The target was Immunity protein 10 of a polymorphic toxin system from Pseudomonadota, or possibly one domain of it.

Target sequence: MMTYDLYGVECLNLVSAKAQIEALAGILFEERDSTYHGGVYYLYGDNSSEHFVLKNNIDPYDGEPVEQEFSDYPVLLYVNATGRSLELMEILKRKAGFSLLRHEVF

Starting nanobody, numbered sequentially along the chain: QVQLVESGGGLVQAGGSLRLSCAASGFNLKYARRYWYRQAPGKEREWVAAIRMGGGKTEYADSVKGRFTISRDNAKNTVYLQMNSLKPEDTAVYYCYVNYSMEYWGQGTQVTVSA

Structure prediction before any mutation:
């Protein structure tokens, strides 16, 4: 049973959010640059396991929010395929002030 | 893991129709921008159609406007491409592409339109 969580970040820019998440979750992001509609984002992990994606809530192709119903959040953190959702919620919500926007279990 | 599986490709006569499907697992497509791309032999992969997550706004490449329709069934976690009035120039491998957190691609399905 794997969880997909989306967090919104209001008070940090992308670089500051990256550093805080790396420290709190004990991970290291790598920068990626999509040649298609994806743009630039930070990635930890890959599709075969737990993976985190940190990005601006702006689609670089058309300038609109990536998550349109959450347009008030300039930075988004996706925590994908995780078995530690509850641990990360505690860390990210309480210590970093991130807002949990979506929680799905598959 | 996120997976996208295309189906519905095949051989069809010019003027005919096909409906492509892209079924997703490992996340809900309703949260994603969904795209169809295609790649003809010897050409670069090109964008065909897009459907947005929210209001379902659709966009099309000029070469397919009026002939192709992108749609979705969120309950089935599937996106579709209805292709009508097919031309030999539409012959290509058609790819489902989803930009949710990161980019995800399907394996592609071959569409061949004979004169």
């Amino acid at each position: 049973m794997m969880t997909y969580d989306l967090y919104g970040v209001e008070c940090l820019n992308l670089v500051s959010a990256k550093a805080q998440i790396e420290a709190l979750a004990g991970i290291l992001f790598e920068e990626r640059d999509s040649t298609y509609h994806g743009g630039v984002y930070y990635l930890y992990g890959d599709n075969s396991s737990e993976h985190f994606v940190l990005k601006n809530n702006i689609d670089p192709y058309d300038g609109e929010p990536v998550e349109q119903e959450f347009s008030d959040y300039p930075v988004l953190l996706y925590v994908n395929a995780t078995g530690r959702s509850l641990e990360l919620m505690e860390i990210l919500k309480r210590k970093a002030g991130f807002s949990l926007l979506r929680h799905e279990v598959f | 893991q996120v997976q996208l599986v295309e189906s519905g490709g095949g051989l069809v006569q010019a003027g005919g129709s096909l409906r492509l499907s892209c079924a997703a697992s490992g996340f809900n497509l309703k949260y994603a921008r969904r795209y169809w791309y295609r790649q003809a032999p010897g050409k670069e992969r090109e964008w065909v159609a897009a459907i947005r997550m929210g209001g379902g706004k659709t966009e099309y490449a000029d070469s397919v406007k009026g002939r192709f329709t992108i749609s979705r069934d969120n309950a089935k976690n599937t996106v579709y491409l209805q292709m009508n009035s097919l031309k030999p120039e539409d012959t290509a491998v058609y790819y489902c592409y989803v930009n949710y957190s990161m980019e995800y691609w399907g394996q592609g399905t071959q569409v061949t339109v004979s004169a």

All structures and outcomes described here were predicted by a model, and none was measured.

Applied to the starting binder, Ser101 to Gly with Tyr104 to Ser was predicted to be strongly detrimental to binding. Both positions lie in CDR3. Ser101 had rested on the target's Val53 and Tyr78 and hydrogen-bonded to Lys55 and Asn80, while Tyr104 had engaged the target's Asn47 and His51. The candidate gave no reliable pose, and the two mutations' effects could not be separated.

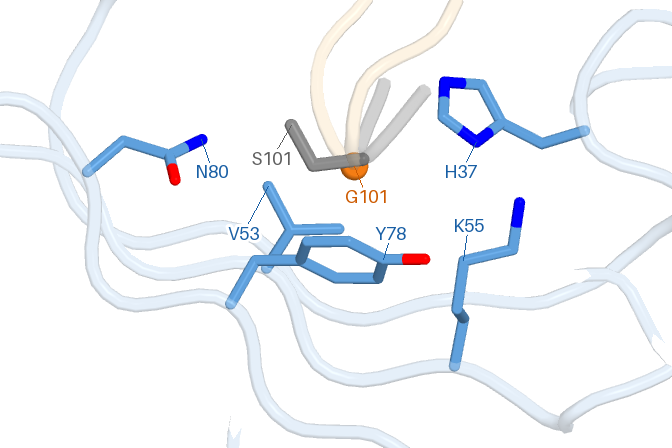
Ser101 to Gly near the target's Val53, Lys55, Tyr78 and Asn80, with the old side chain gray, the new one orange and target residues blue. In every panel, a dashed line is a polar contact in that particular model; the text counts only contacts that most of the models share.

Tyr97 to Asn with Ser101 to Thr was classed as sharply reducing predicted affinity. Tyr97, also in CDR3, had lain against the target's Tyr36 and hydrogen-bonded to the Gly38 backbone. Asparagine lacks that ring and reach, and threonine adds a methyl group at 101. Either could have mattered, but the model found no dependable pose.

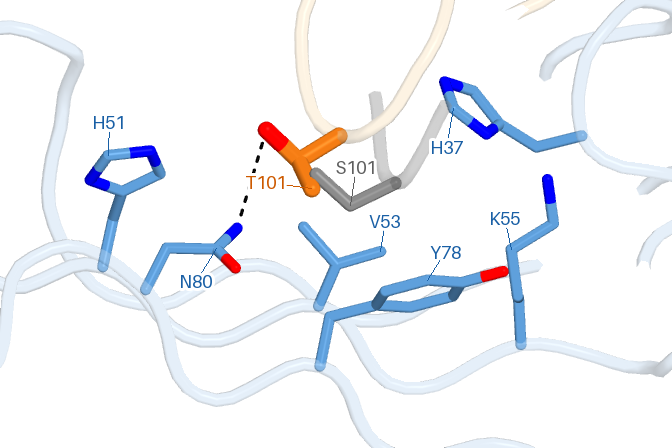
Ser101 to Thr near the target's Val53, Lys55, Tyr78 and Asn80.

Tyr104 to Thr seemed to hurt predicted binding. The pose was again uncertain, although threonine is probably too short to replace tyrosine's packing on the target's Asn47 and hydrogen bond to His51.

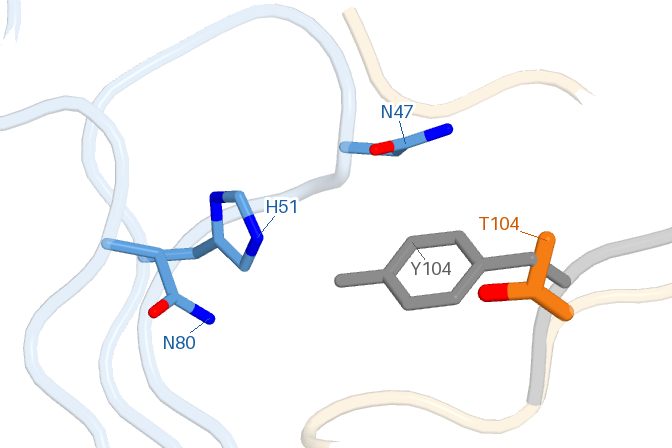
Tyr104 to Thr near the target's Asn47, His51 and Asn80.

The predicted effect of Phe27 to Leu, in CDR1, was favorable. Both side chains only grazed the target's Phe106. The binder's Val2 gained packing on the target's Tyr4, but other contacts disappeared, including a hydrogen bond from the binder's Tyr31 to Glu104. The contacts did not clearly explain the gain. This candidate became the running best.

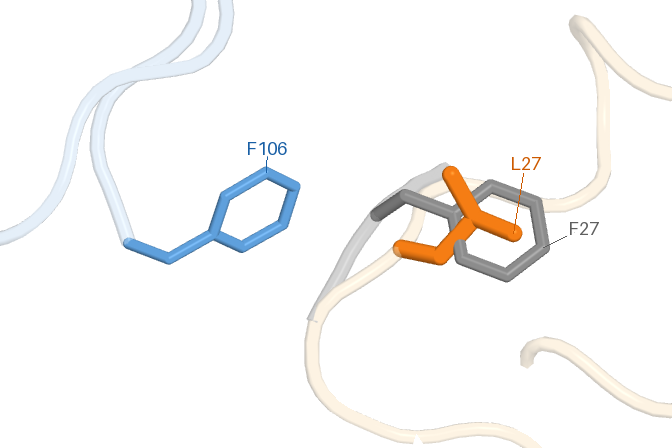
Phe27 to Leu beside the target's Phe106.

Applied to the running best, Ser101 to Gly alone was predicted to be highly beneficial. Glycine gave up serine's contacts with the target's Val53, Tyr78 and Asn80 but kept the backbone hydrogen bond to Lys55. The binder's Leu27 and Tyr100 both came to rest on the target's Tyr4. Removing the side chain may have let the loop settle more comfortably against the target's strands. The mutation was kept, and it cast suspicion on Tyr104 to Ser in the first candidate.

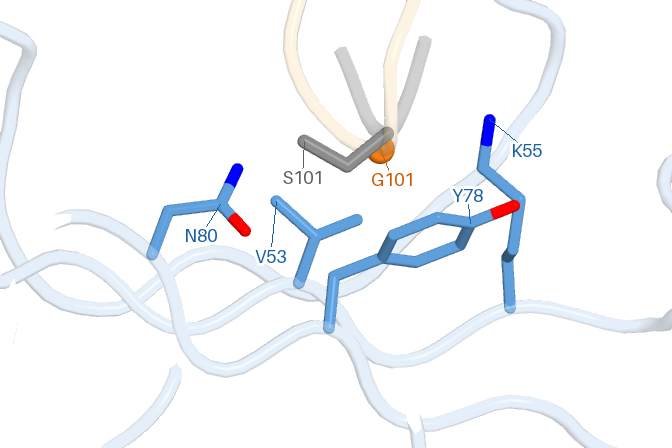
Ser101 to Gly with the target's Val53, Lys55, Tyr78 and Asn80.

Tyr31 to Asn in CDR1, with Glu103 to Asp in CDR3, was rated affinity-reducing in the prediction. Asn31 still touched the target's Arg102 but traded ring packing on Glu104 for a hydrogen bond. Asp103 kept the bond to the target's Ser34 and lost contact with Gly38. Either shortened side chain could have been responsible.

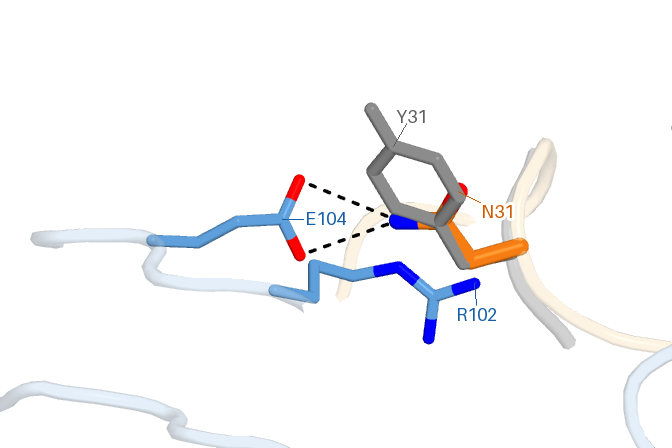
Tyr31 to Asn beside the target's Arg102 and Glu104.

Asn99 to Asp, in CDR3, appeared to weaken modelled binding. A hydrogen bond to the target's Lys55 became a salt bridge, but the binder's Tyr35 and Tyr37 lost contacts with the target's His37, and its Arg45 left Tyr36. The ion pair perhaps failed to repay the cost of stripping water from a carboxylate and disturbing its neighbors.

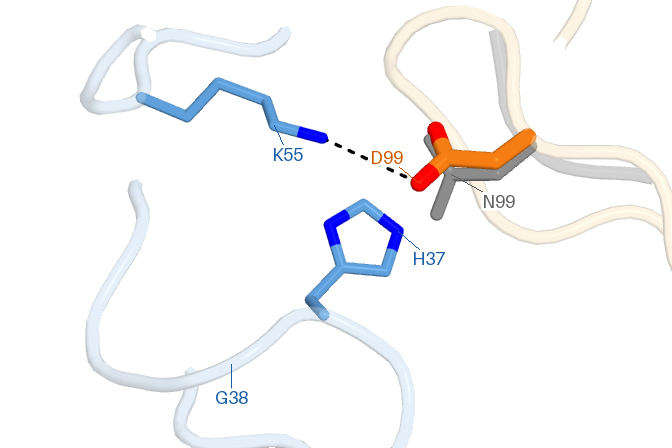
Asn99 to Asp near the target's His37, Gly38 and Lys55.

The computed effect of Gly26 to Ala with Asn99 to Leu was favorable. In CDR1, Ala26 preserved glycine's backbone hydrogen bond to the target's Tyr4. Leu99 gave up the bond to Lys55 and instead lay against the target's His37 and Gly38, while the binder's Tyr97 gained a bond to the His37 backbone. Nonpolar packing may suit this spot better than a polar link, although neither mutation was tried alone. Both were carried into the running best.

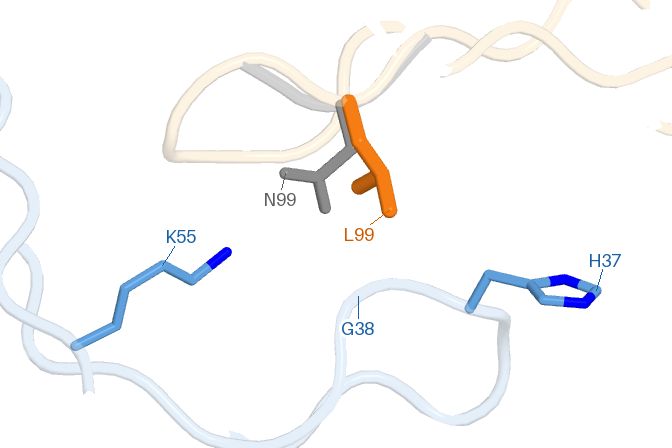
Asn99 to Leu near the target's His37, Gly38 and Lys55.

Applied to this binder, Tyr97 to Gly was predicted to be severely detrimental. Tyrosine had covered the target's Tyr36 and His37 and hydrogen-bonded to the backbone of His37 and Gly38. Glycine made no lasting contact, and distant CDR1 bonds to the target's Tyr4 and Glu104 also vanished. The ring seemed to help position the whole binder.

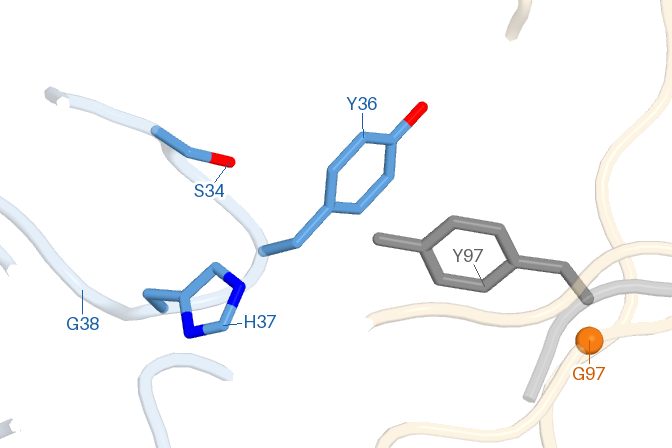
Tyr97 to Gly beside the target's Tyr36, His37 and Gly38.

Leu27 to Arg with Tyr97 to Ile was judged to lower predicted affinity greatly. Arg27 did not retain leucine's packing on the target's Tyr4, and Ile97 made no stable contact with the target's Tyr36 to Gly38 loop. Hydrophobic bulk at 97 did not reproduce tyrosine's contacts, though the arginine may have shared in the loss.

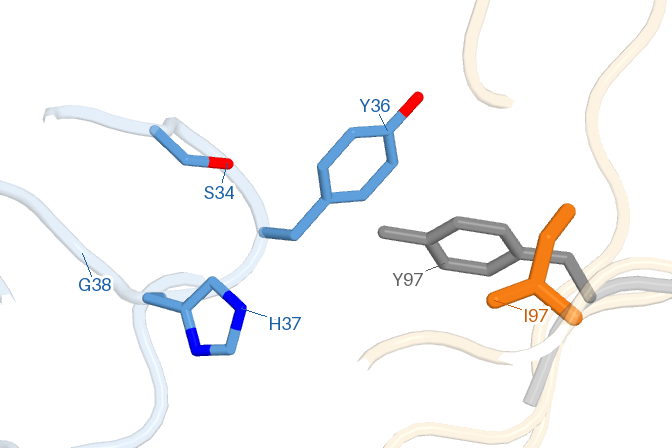
Tyr97 to Ile beside the target's Tyr36, His37 and Gly38.

Gly101 to Tyr seemed to hurt predicted binding badly. The new side chain touched the target's Tyr4 and Asn80 and hydrogen-bonded to Glu104, but the pose shifted and the backbone bond to Lys55 was lost. The binder's Val2 and Ala26 also lost their hold on Tyr4. Together with the earlier serine and threonine, this suggested little room for a side chain at 101.

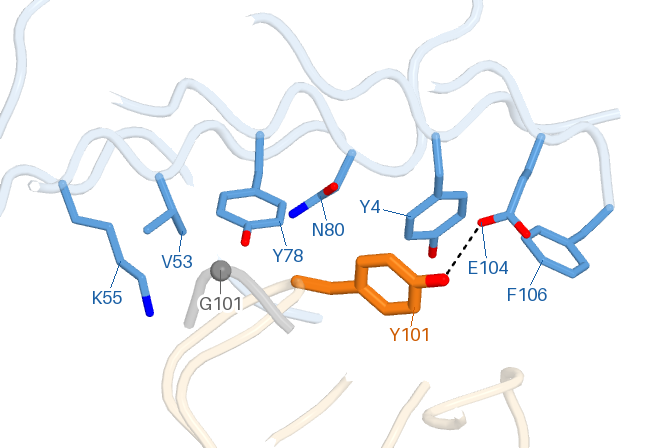
Gly101 to Tyr among the target's Tyr4, Lys55, Asn80 and Glu104.

The modelled effect of Tyr104 to Asp was strongly detrimental. Tyrosine had leaned on the target's Asn47 while hydrogen-bonding to His51 and Asn80. Aspartate bonded only to Asn47, and the binder's Val2 lost its backbone bond to that residue. Like serine and threonine, it probably lacked the length and flat surface to span the site.

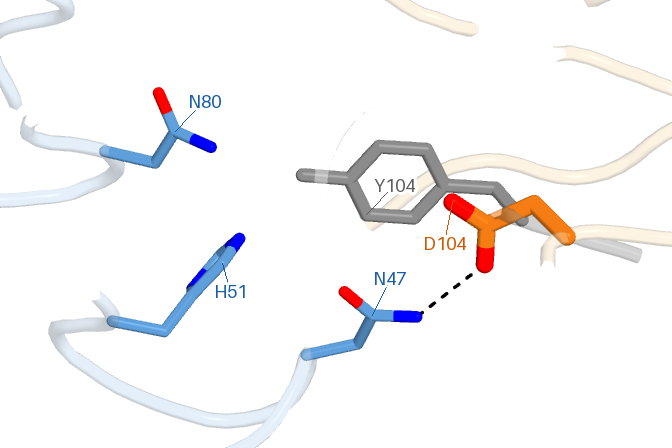
Tyr104 to Asp near the target's Asn47, His51 and Asn80.

Applied to the running best, Tyr35 to Leu, in CDR1, was predicted to be detrimental. Tyrosine had packed against the target's His37, whereas leucine found no consistent partner, and the binder's Tyr37 lost its bond to the His37 backbone. A broad aromatic face likely met the histidine better than a shorter, branched chain could.

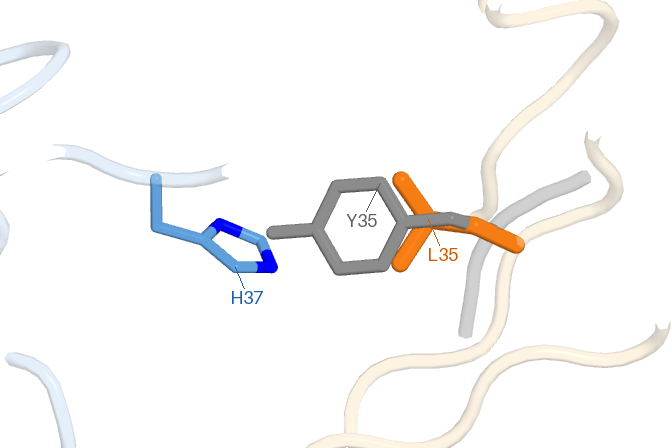
Tyr35 to Leu beside the target's His37.

Tyr100 to Leu, in CDR3, was classed as markedly reducing computed affinity. Tyrosine had packed on the target's Tyr78 and Asn80, with a backbone hydrogen bond to Asn80 and another hydrogen bond to Arg102. Leucine retained only the Tyr78 contact, suggesting that this site needed polar bonding as well as packing.

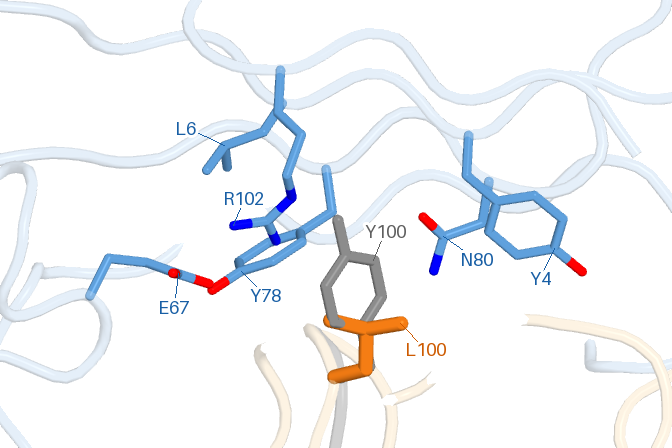
Tyr100 to Leu near the target's Tyr78, Asn80 and Arg102.

Tyr31 to Ser with Tyr97 to Phe appeared to damage predicted binding severely. Ser31 hydrogen-bonded to the target's Arg102 but lost the packing on Arg102 and Glu104. Phe97 still met the target's Tyr36, yet it left His37 and, lacking a hydroxyl, lost the bonds to the loop backbone. That pointed to a role for the hydroxyl, although the paired mutation prevented a firm attribution.

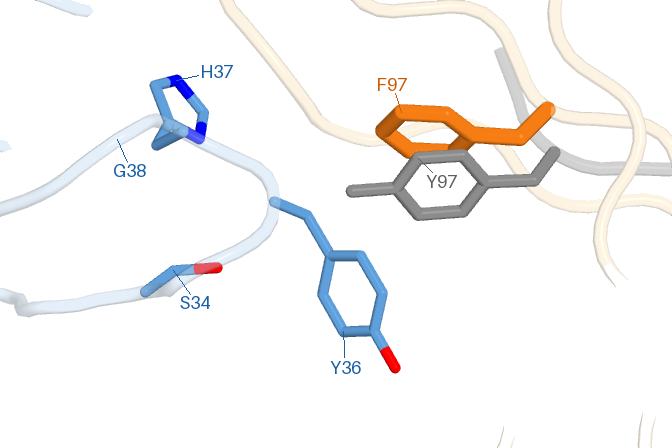
Tyr97 to Phe beside the target's Tyr36, His37 and Gly38.

The predicted effect of Tyr100 to Arg was detrimental. Arginine stayed against the target's Tyr78 and formed a salt bridge with Glu104, but it lost the Asn80 contacts and brought positive charge close to Arg102. Its long, polar side chain may explain why it fared less poorly than leucine, while repulsion probably helped keep it behind tyrosine.

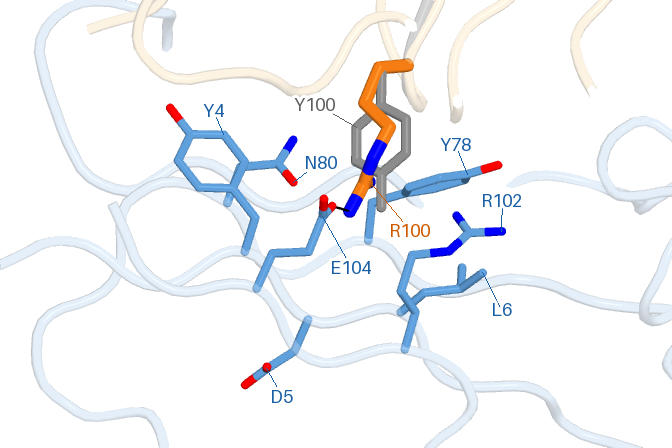
Tyr100 to Arg among the target's Tyr78, Asn80, Arg102 and Glu104.

Applied to this binder, Leu27 to Asn was predicted to be very harmful to binding. Asparagine left the target's Tyr4 and merely brushed Phe106, and the binder's neighboring Ala26 lost its backbone bond to Tyr4. Because asparagine is close to leucine in size, its polarity was the likelier cause.

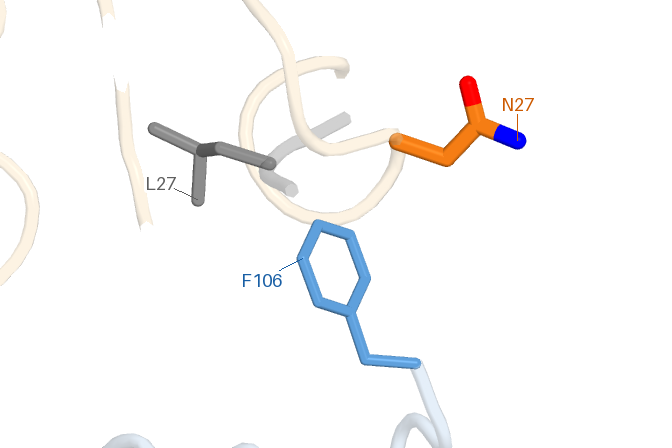
Leu27 to Asn near the target's Phe106, with the old binder superimposed on the new pose.

Arg33 to Leu, in CDR1, was rated roughly neutral for predicted affinity. Arginine had formed a salt bridge with the target's Asp59 and a hydrogen bond to the Pro65 backbone, whereas leucine scarcely reached Val66. The binder's Arg52, in CDR2, took up a salt bridge with Asp59, which may have compensated. The running best kept Arg33.

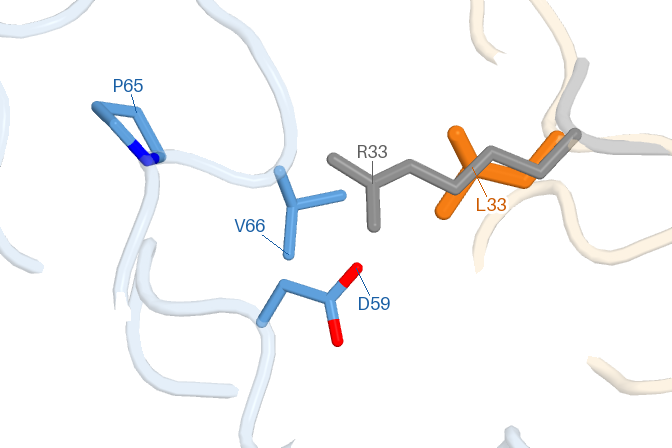
Arg33 to Leu near the target's Asp59, Pro65 and Val66.

The best design overall carried Gly26 to Ala, Phe27 to Leu, Asn99 to Leu and Ser101 to Gly. It was predicted to bind far better than the starting nanobody, with a confidently modelled interface.

Final sequence: QVQLVESGGGLVQAGGSLRLSCAASALNLKYARRYWYRQAPGKEREWVAAIRMGGGKTEYADSVKGRFTISRDNAKNTVYLQMNSLKPEDTAVYYCYVLYGMEYWGQGTQVTVSA

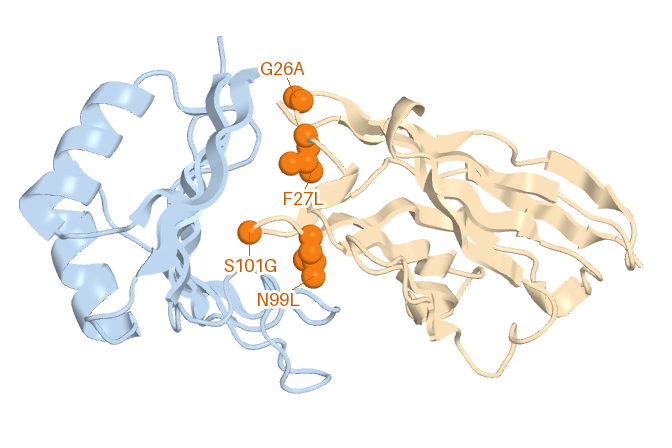
The final complex, with the target pale blue, the binder pale orange and the side chains that differ from the start as orange spheres.

Against this target, the predictions favored tyrosines that could both pack and hydrogen-bond: the binder's Tyr97 on the target's Tyr36 to Gly38 loop, Tyr100 across Tyr78, Asn80 and Arg102, and Tyr104 among Asn47, His51 and Asn80. They also favored the binder's Tyr35 against the target's His37 and, on evidence from paired mutations only, Tyr31 over Arg102 and Glu104. Glycine was preferred at binder position 101, with its backbone bonded to the target's Lys55. Leucine was preferred at 27, against the target's Tyr4, and probably at 99, against His37 and Gly38, where it was tried only alongside Ala26. Position 33 tolerated the loss of its charge.

The predictions argued against replacing those tyrosines with smaller residues, adding bulk at 101 or making 27 polar. They also disfavored aspartate at 99 and arginine at 100, whose new salt bridges came at the expense of existing packing and hydrogen bonds.